The site on Protein C10 posed two chemical problems at once. Its mostly helical surface set a greasy patch of methionine, leucine and phenylalanine beside a polar stretch rich in arginine, so a binder had to bury the one without stranding the charges of the other.

The target sequence: MASVPGFTLETAKAILTDVLTALNTPENLQKLAEAKENSGNEMLKMMQFVFPLVTQIQMDIIKNYGFPEGREGTVQFAQLIRALEREDSEIAQLHNQVRSYFLPPVTINSSTEASL

The starting binder, a 119-residue nanobody: QVQLVESGGGMVQPGGSLRLSCAASGFTFSDADMSWVRRAPGKGPEWVSYIDSGGSLILYADSVKGRFTISRDNAKNTLYLQMNSLKPEDTALYYCARVDIDYGWSVYWGQGTQVTVSS

The two are predicted to dock like this:
């Protein structure tokens, strides 16, 4: 399988934005709301209902940018994004927004300094 | 091999405090997103708190918000959970978990440390 040649900060931002746009369609928001309501804070239910749904939406987007289908593409994308987010705060912020869709429906209170 | 070793559990009266620690090895801890998960008697694992690798995203279950504080020390490969104002409902086996959702979501957790809150 060929890697995604020429992957750039601009491409990474475009992909993450497309993922967020897909997650925010009315259809997907309804599916996600139902999955999260059924799961609550139970990890096994989250793995059964929430994780596969969010993962599939992400996989459908990244394949349009030349990533392999399935887990291989997900792993390649994750490796690239994690490398870029160390260098670019906008990538980090976009990636955190995507990650929040995997988590239970709670109020987000982001603060690194408050955690100590 | 991924290893997560929880410690700091014990018995405490309602209203008391405990600080849990998790020593991590076998992976690059500073690259990993981490969670605390707990399992009460007769129930499945319940997510408690999450912290991303850089500490910029921190989330809590509503049942512990305002009472528990997650933190990490990437230099020591250690995850922490400060638990204040403990209630009998917090009685559970507490697990340190690496939740690898970016890599096709895998969950690794340790053996757990018991927290018992009794009046």
């Amino acid at each position: 399988m060929a890697s995604v040649p020429g992957f750039t900060l601009e491409t990474a931002k475009a992909i993450l934005t497309d993922v967020l746009t897909a997650l925010n369609t009315p259809e997907n928001l309804q599916k996600l709301a139902e999955a999260k309501e059924n799961s609550g804070n139970e990890m096994l239910k989250m793995m059964q209902f929430v994780f596969p749904l969010v993962t599939q939406i992400q996989m459908d987007i990244i394949k349009n940018y030349g990533f392999p289908e399935g887990r291989e593409g997900t792993v390649q994308f994750a490796q690239l994004i994690r490398a870029l987010e160390r260098e670019d705060s906008e990538i980090a912020q976009l990636h955190n927004q995507v990650r929040s869709y995997f988590l239970p429906p709670v109020t987000i209170n982001s603060s690194t300094e408050a955690s100590l | 091999q991924v290893q997560l070793v929880e410690s700091g559990g014990g018995m405490v009266q309602p209203g008391g405090s405990l600080r849990l620690s998790c020593a991590a090895s076998g992976f690059t801890f500073s690259d990993a997103d981490m969670s605390w998960v707990r399992r009460a008697p007769g129930k499945g694992p319940e997510w408690v708190s999450y912290i991303d690798s850089g500490g910029s995203l921190i989330l809590y279950a509503d049942s512990v918000k305002g009472r528990f504080t997650i933190s990490r020390d990437n230099a020591k490969n250690t995850l922490y959970l400060q638990m204040n104002s403990l209630k009998p409902e917090d009685t559970a086996l507490y697990y340190c978990a690496r939740v690898d959702i970016d890599y096709g979501w895998s969950v690794y957790w340790g053996q757990g440390t018991q927290v018992t809150v009794s009046s």

Residues are numbered sequentially along each chain, not by an antibody scheme. All structures and binding changes here were computed, not measured. Each round edited the parent sequence, meaning the best design up to that point.

## Round 1: I58D

Variant I58D was predicted to behave as a binder equivalent to the parent sequence, which stayed in place. Ile58, in the binder's CDR2, had only grazed target Asn109, Ser110 and Ser111, and aspartate held no steady contact. Elsewhere, binder Asp52 lost its salt bridge to target Arg99, and binder Tyr103 its packing against target Gln79, at no apparent cost.

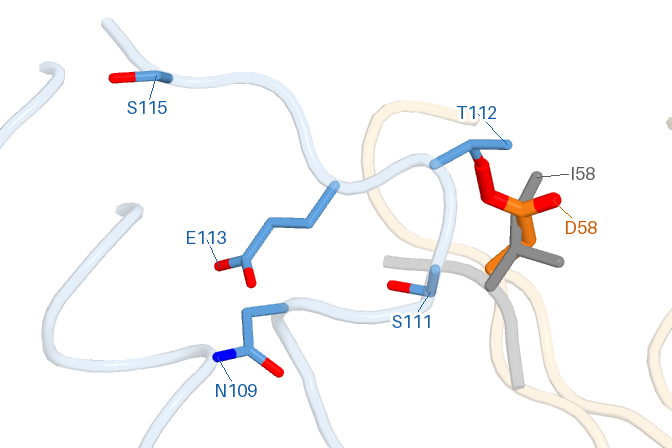
I58D, with the old side chain in gray, the new one in orange, and target residues including Asn109 and Ser111 in blue. The close-ups each come from a single predicted structure, whose polar contacts are dashed; the description keeps to bonds found in a majority of the models.

## Round 2: D31N

The computed effect of D31N on binding was neutral, and the edit was dropped. Asp31 in CDR1 had made a backbone hydrogen bond to target Arg82, whereas asparagine merely brushed target Arg82 and Arg86.

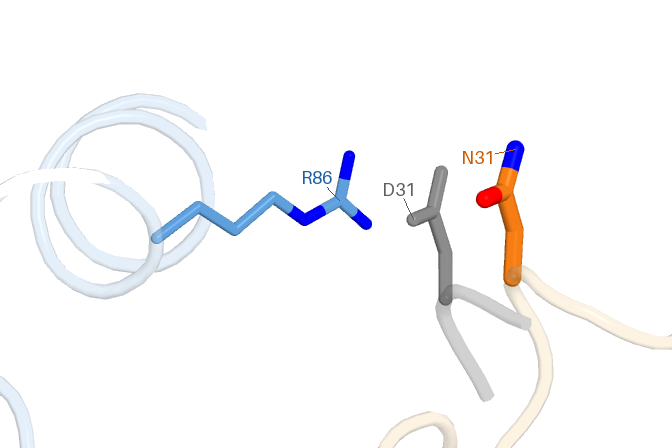
D31N beside target Arg86.

## Round 3: D31T

With D31T in the sequence, predicted affinity was unchanged, so the parent sequence stood. Threonine preserved the backbone hydrogen bond to target Arg82. Together with the asparagine result, this suggested that binder position 31 did not need a charge.

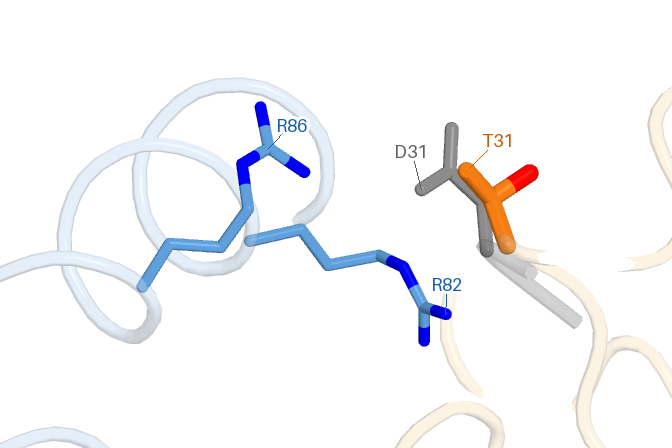
D31T with target Arg82 and Arg86.

## Round 4: D33Y

The D33Y variant was modelled as binding about as well as the parent sequence and was not kept. Asp33 in CDR1 had formed salt bridges with target Arg82 and Arg99. Tyrosine packed against both and hydrogen-bonded to them and to target Glu85, plausibly an even trade for the lost charge pairing.

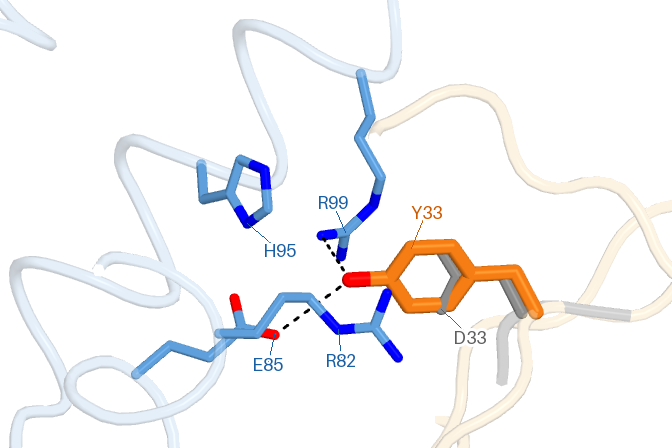
D33Y among target Arg82, Glu85, His95 and Arg99.

## Round 5: D102T

D102T was predicted to make a looser binder and was rejected. Asp102 in CDR3 had bridged target Arg82 and Arg99 and hydrogen-bonded to target His95. With threonine, the complex could not be modelled reliably, so there were no new contacts to read. The likely difficulty was that a neutral hydroxyl cannot replace a carboxylate between two arginines.

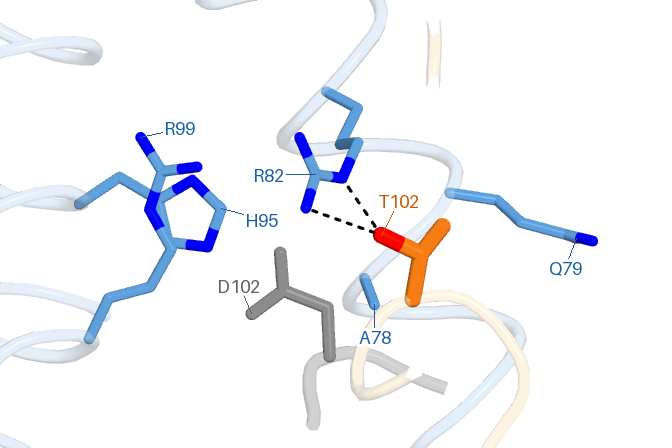
D102T with target Arg82, His95 and Arg99.

## Round 6: S56T

S56T neither raised nor lowered the expected affinity, and serine stayed. Both side chains at this CDR2 position hydrogen-bonded to target Asn96, and the extra methyl group added no contact.

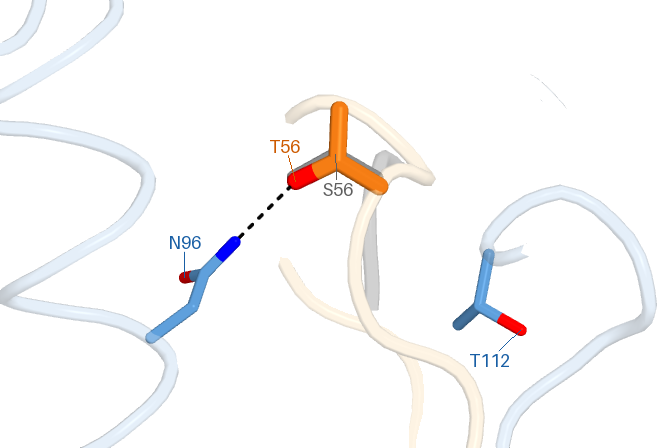
S56T near target Asn96 and Thr112.

## Round 7: Y103F

Variant Y103F matched the parent sequence in predicted binding and was set aside. In CDR3, phenylalanine retained the backbone hydrogen bond to target Arg71 and the packing against target Ala78, Gln79 and Arg82, although the binder shifted and the contact with target Val75 disappeared. The tyrosine hydroxyl seemed dispensable.

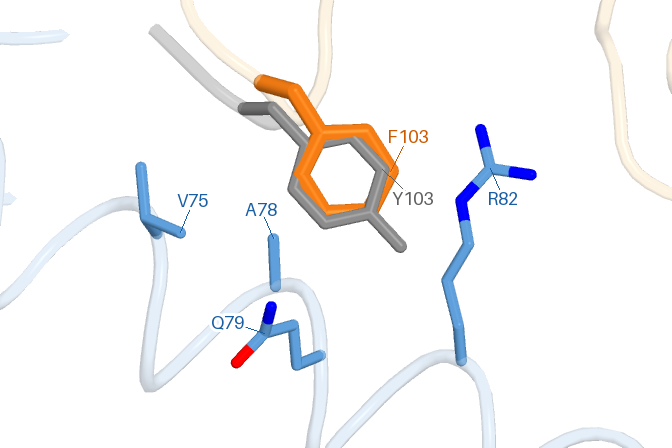
Y103F against target Val75, Ala78, Gln79 and Arg82.

## Round 8: I101V and D102S

The joint effect of I101V and D102S was a reduction in predicted binding, and neither was kept. Binder Ile101 had lain against target Phe51, Arg99 and Phe102, while its neighbor Asp102 held the two arginines. The variant gave no trustworthy bound structure. Losing the carboxylate again was a plausible cause, but the smaller side chain at 101 could also have contributed.

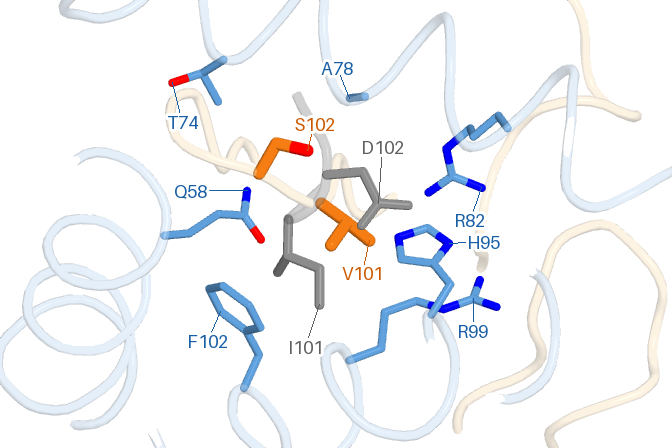
I101V and D102S with target Arg82, His95, Arg99 and Phe102.

## Round 9: Y103I

Once Y103I was in place, computed affinity was much the same, and tyrosine was retained. Isoleucine still touched target Val75 and Ala78 but gave up Gln79, Arg82 and the backbone bond to Arg71. Binder Ser106 picked up a hydrogen bond to that same Arg71, perhaps compensating.

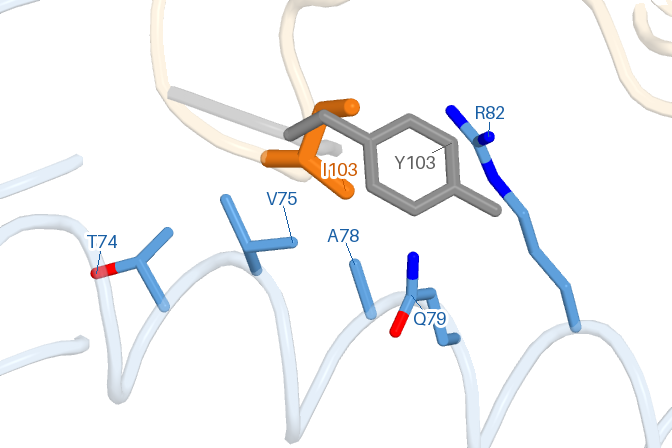
Y103I with target Val75, Ala78, Gln79 and Arg82.

## Round 10: G54T and I58N

The variant carrying G54T and I58N was expected to bind about the same, and neither edit went forward. Binder position 54 had no stable contact before or after, and Asn58 only skimmed target Ser111. Both positions appeared peripheral.

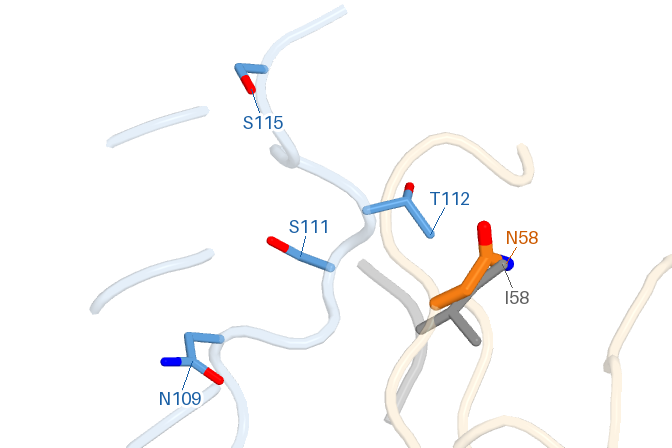
I58N near target Asn109, Ser111, Thr112 and Ser115.

## Round 11: S56N

S56N left the modelled binding neither tighter nor looser, so serine stayed again. Asparagine lost the hydrogen bond to target Asn96, which suggested that this bond contributed little.

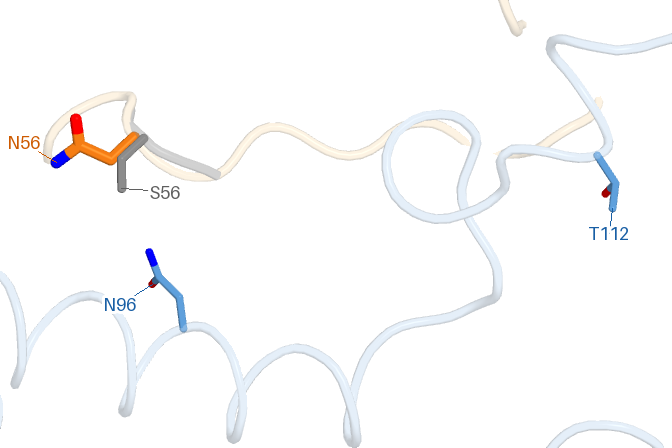
S56N near target Asn96 and Thr112.

## Round 12: L59H

L59H raised the predicted affinity and entered the parent sequence. Leu59 in CDR2 had rested on target Leu103, Val106 and Ile108, whereas histidine touched only Leu103. Meanwhile binder Asp62 came to pack against target Val106, and binder Asp102 against target Arg99. Since the edited residue itself lost contacts, the benefit may have come from this wider resettling.

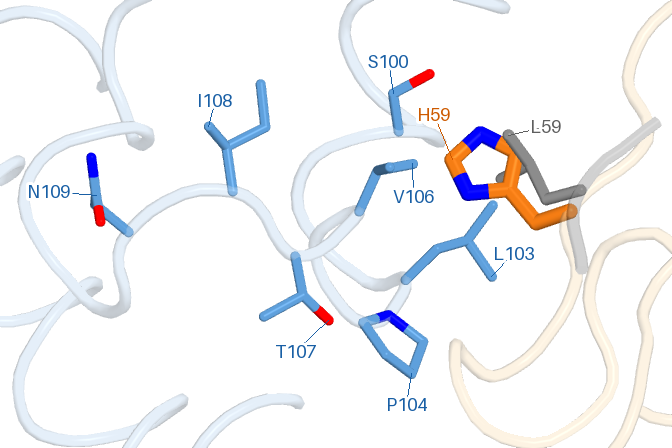
L59H with target Ser100, Leu103, Val106 and Ile108.

## Round 13: D52H

Variant D52H behaved as an improved binder in the prediction and became the parent sequence. Asp52 in CDR2 had packed against target Arg99 and formed a salt bridge with it. Histidine kept the packing and hydrogen-bonded to both Arg99 and target Glu85.

Arg99 also exchanged its salt bridge with binder Asp33 for one with binder Asp102, which lost its packing on that arginine and its bond to target His95. An imidazole can both donate and accept hydrogen bonds, so it may have suited this spot of mixed charge better than another carboxylate.

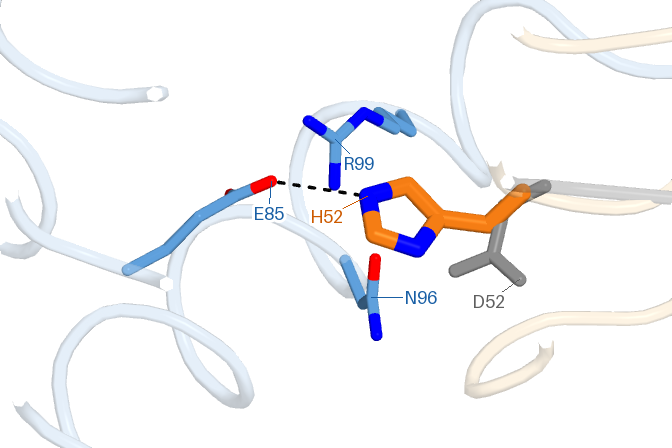
D52H with target Glu85, Asn96 and Arg99.

## Round 14: S56H

The computed effect of S56H was a reduction in binding, and the edit was discarded. Histidine hydrogen-bonded to target Asn96 just as serine had, so the contacts did not explain the loss. Bulk was a possible reason, since the smaller threonine and asparagine had been tolerated, though in an earlier parent sequence.

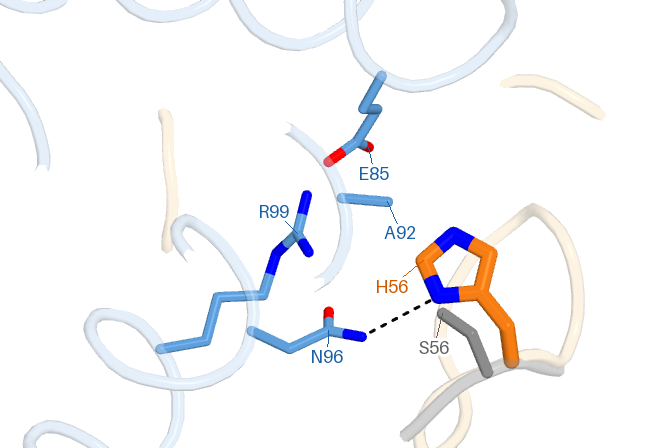
S56H with target Glu85, Ala92, Asn96 and Arg99.

## Round 15: I101F

With I101F in the sequence, predicted affinity was higher, and the edit was carried forward. In this parent sequence, Ile101 in CDR3 touched target Phe102 and Leu103. Phenylalanine kept both and also reached target Phe51, probably filling the hydrophobic patch more completely. The gain came even though binder Asp33 lost its salt bridge to target Arg82.

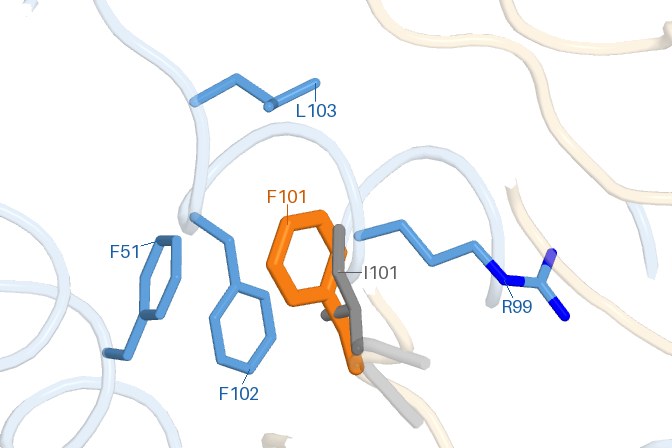
I101F among target Phe51, Arg99, Phe102 and Leu103.

## Round 16: G55S and D100E

The variant with G55S and D100E was predicted to bind better, and both edits were kept. Neither position 55 in CDR2 nor position 100 in CDR3 made a lasting target contact before or after, so the contacts offered no explanation. An effect on loop shape was conceivable, but neither edit could be credited alone.

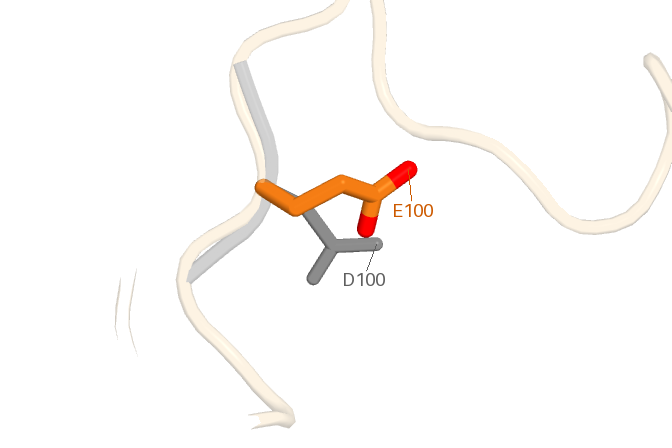
D100E, with no target residue close enough to be drawn.

## What the target favored

The best design combined D52H, G55S, L59H, D100E and I101F. Its predicted binding was far better than that of the start, and its interface was modelled with confidence.

Its sequence: QVQLVESGGGMVQPGGSLRLSCAASGFTFSDADMSWVRRAPGKGPEWVSYIHSGSSLIHYADSVKGRFTISRDNAKNTLYLQMNSLKPEDTALYYCARVEFDYGWSVYWGQGTQVTVSS

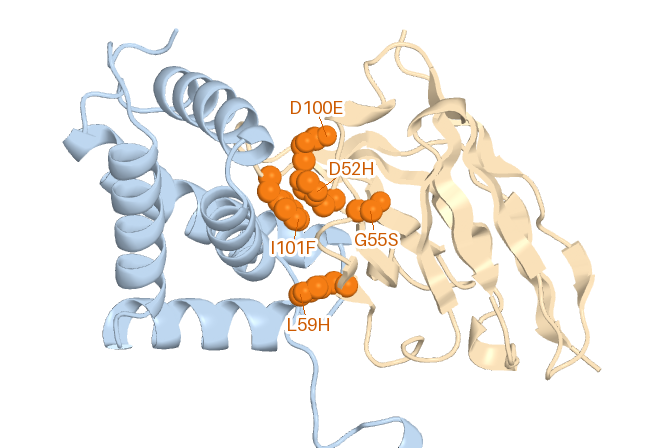
The whole final complex, with the target in pale blue, the binder in pale orange, and side chains that differ from the start as orange spheres.

On the polar side, the predictions favored aspartate at binder position 102, paired with target Arg82 and Arg99. Both variants that removed it fared worse, so small neutral replacements there looked best avoided. Acid was not needed everywhere, however: histidine did better than aspartate at binder position 52, and positions 31 and 33 accepted neutral hydrogen-bonding residues.

On the greasy side, the predictions favored phenylalanine at binder position 101, against target Phe51, Phe102 and Leu103, and histidine over leucine at 59, beside target Ser100 and Leu103. Binder Val37, Pro45, Trp47, Trp105 and Val107 covered the surface around target Met43, Met47 and Phe51, with Pro45 and Trp47 adding backbone hydrogen bonds. None of these was edited, so their importance was inferred from contacts alone.

Elsewhere on the binder, position 103 accepted tyrosine, phenylalanine or isoleucine, and positions 54 and 58 were indifferent to the edits tried. The predictions favored keeping Ser55 and Glu100 together, and a small polar residue rather than histidine at 56.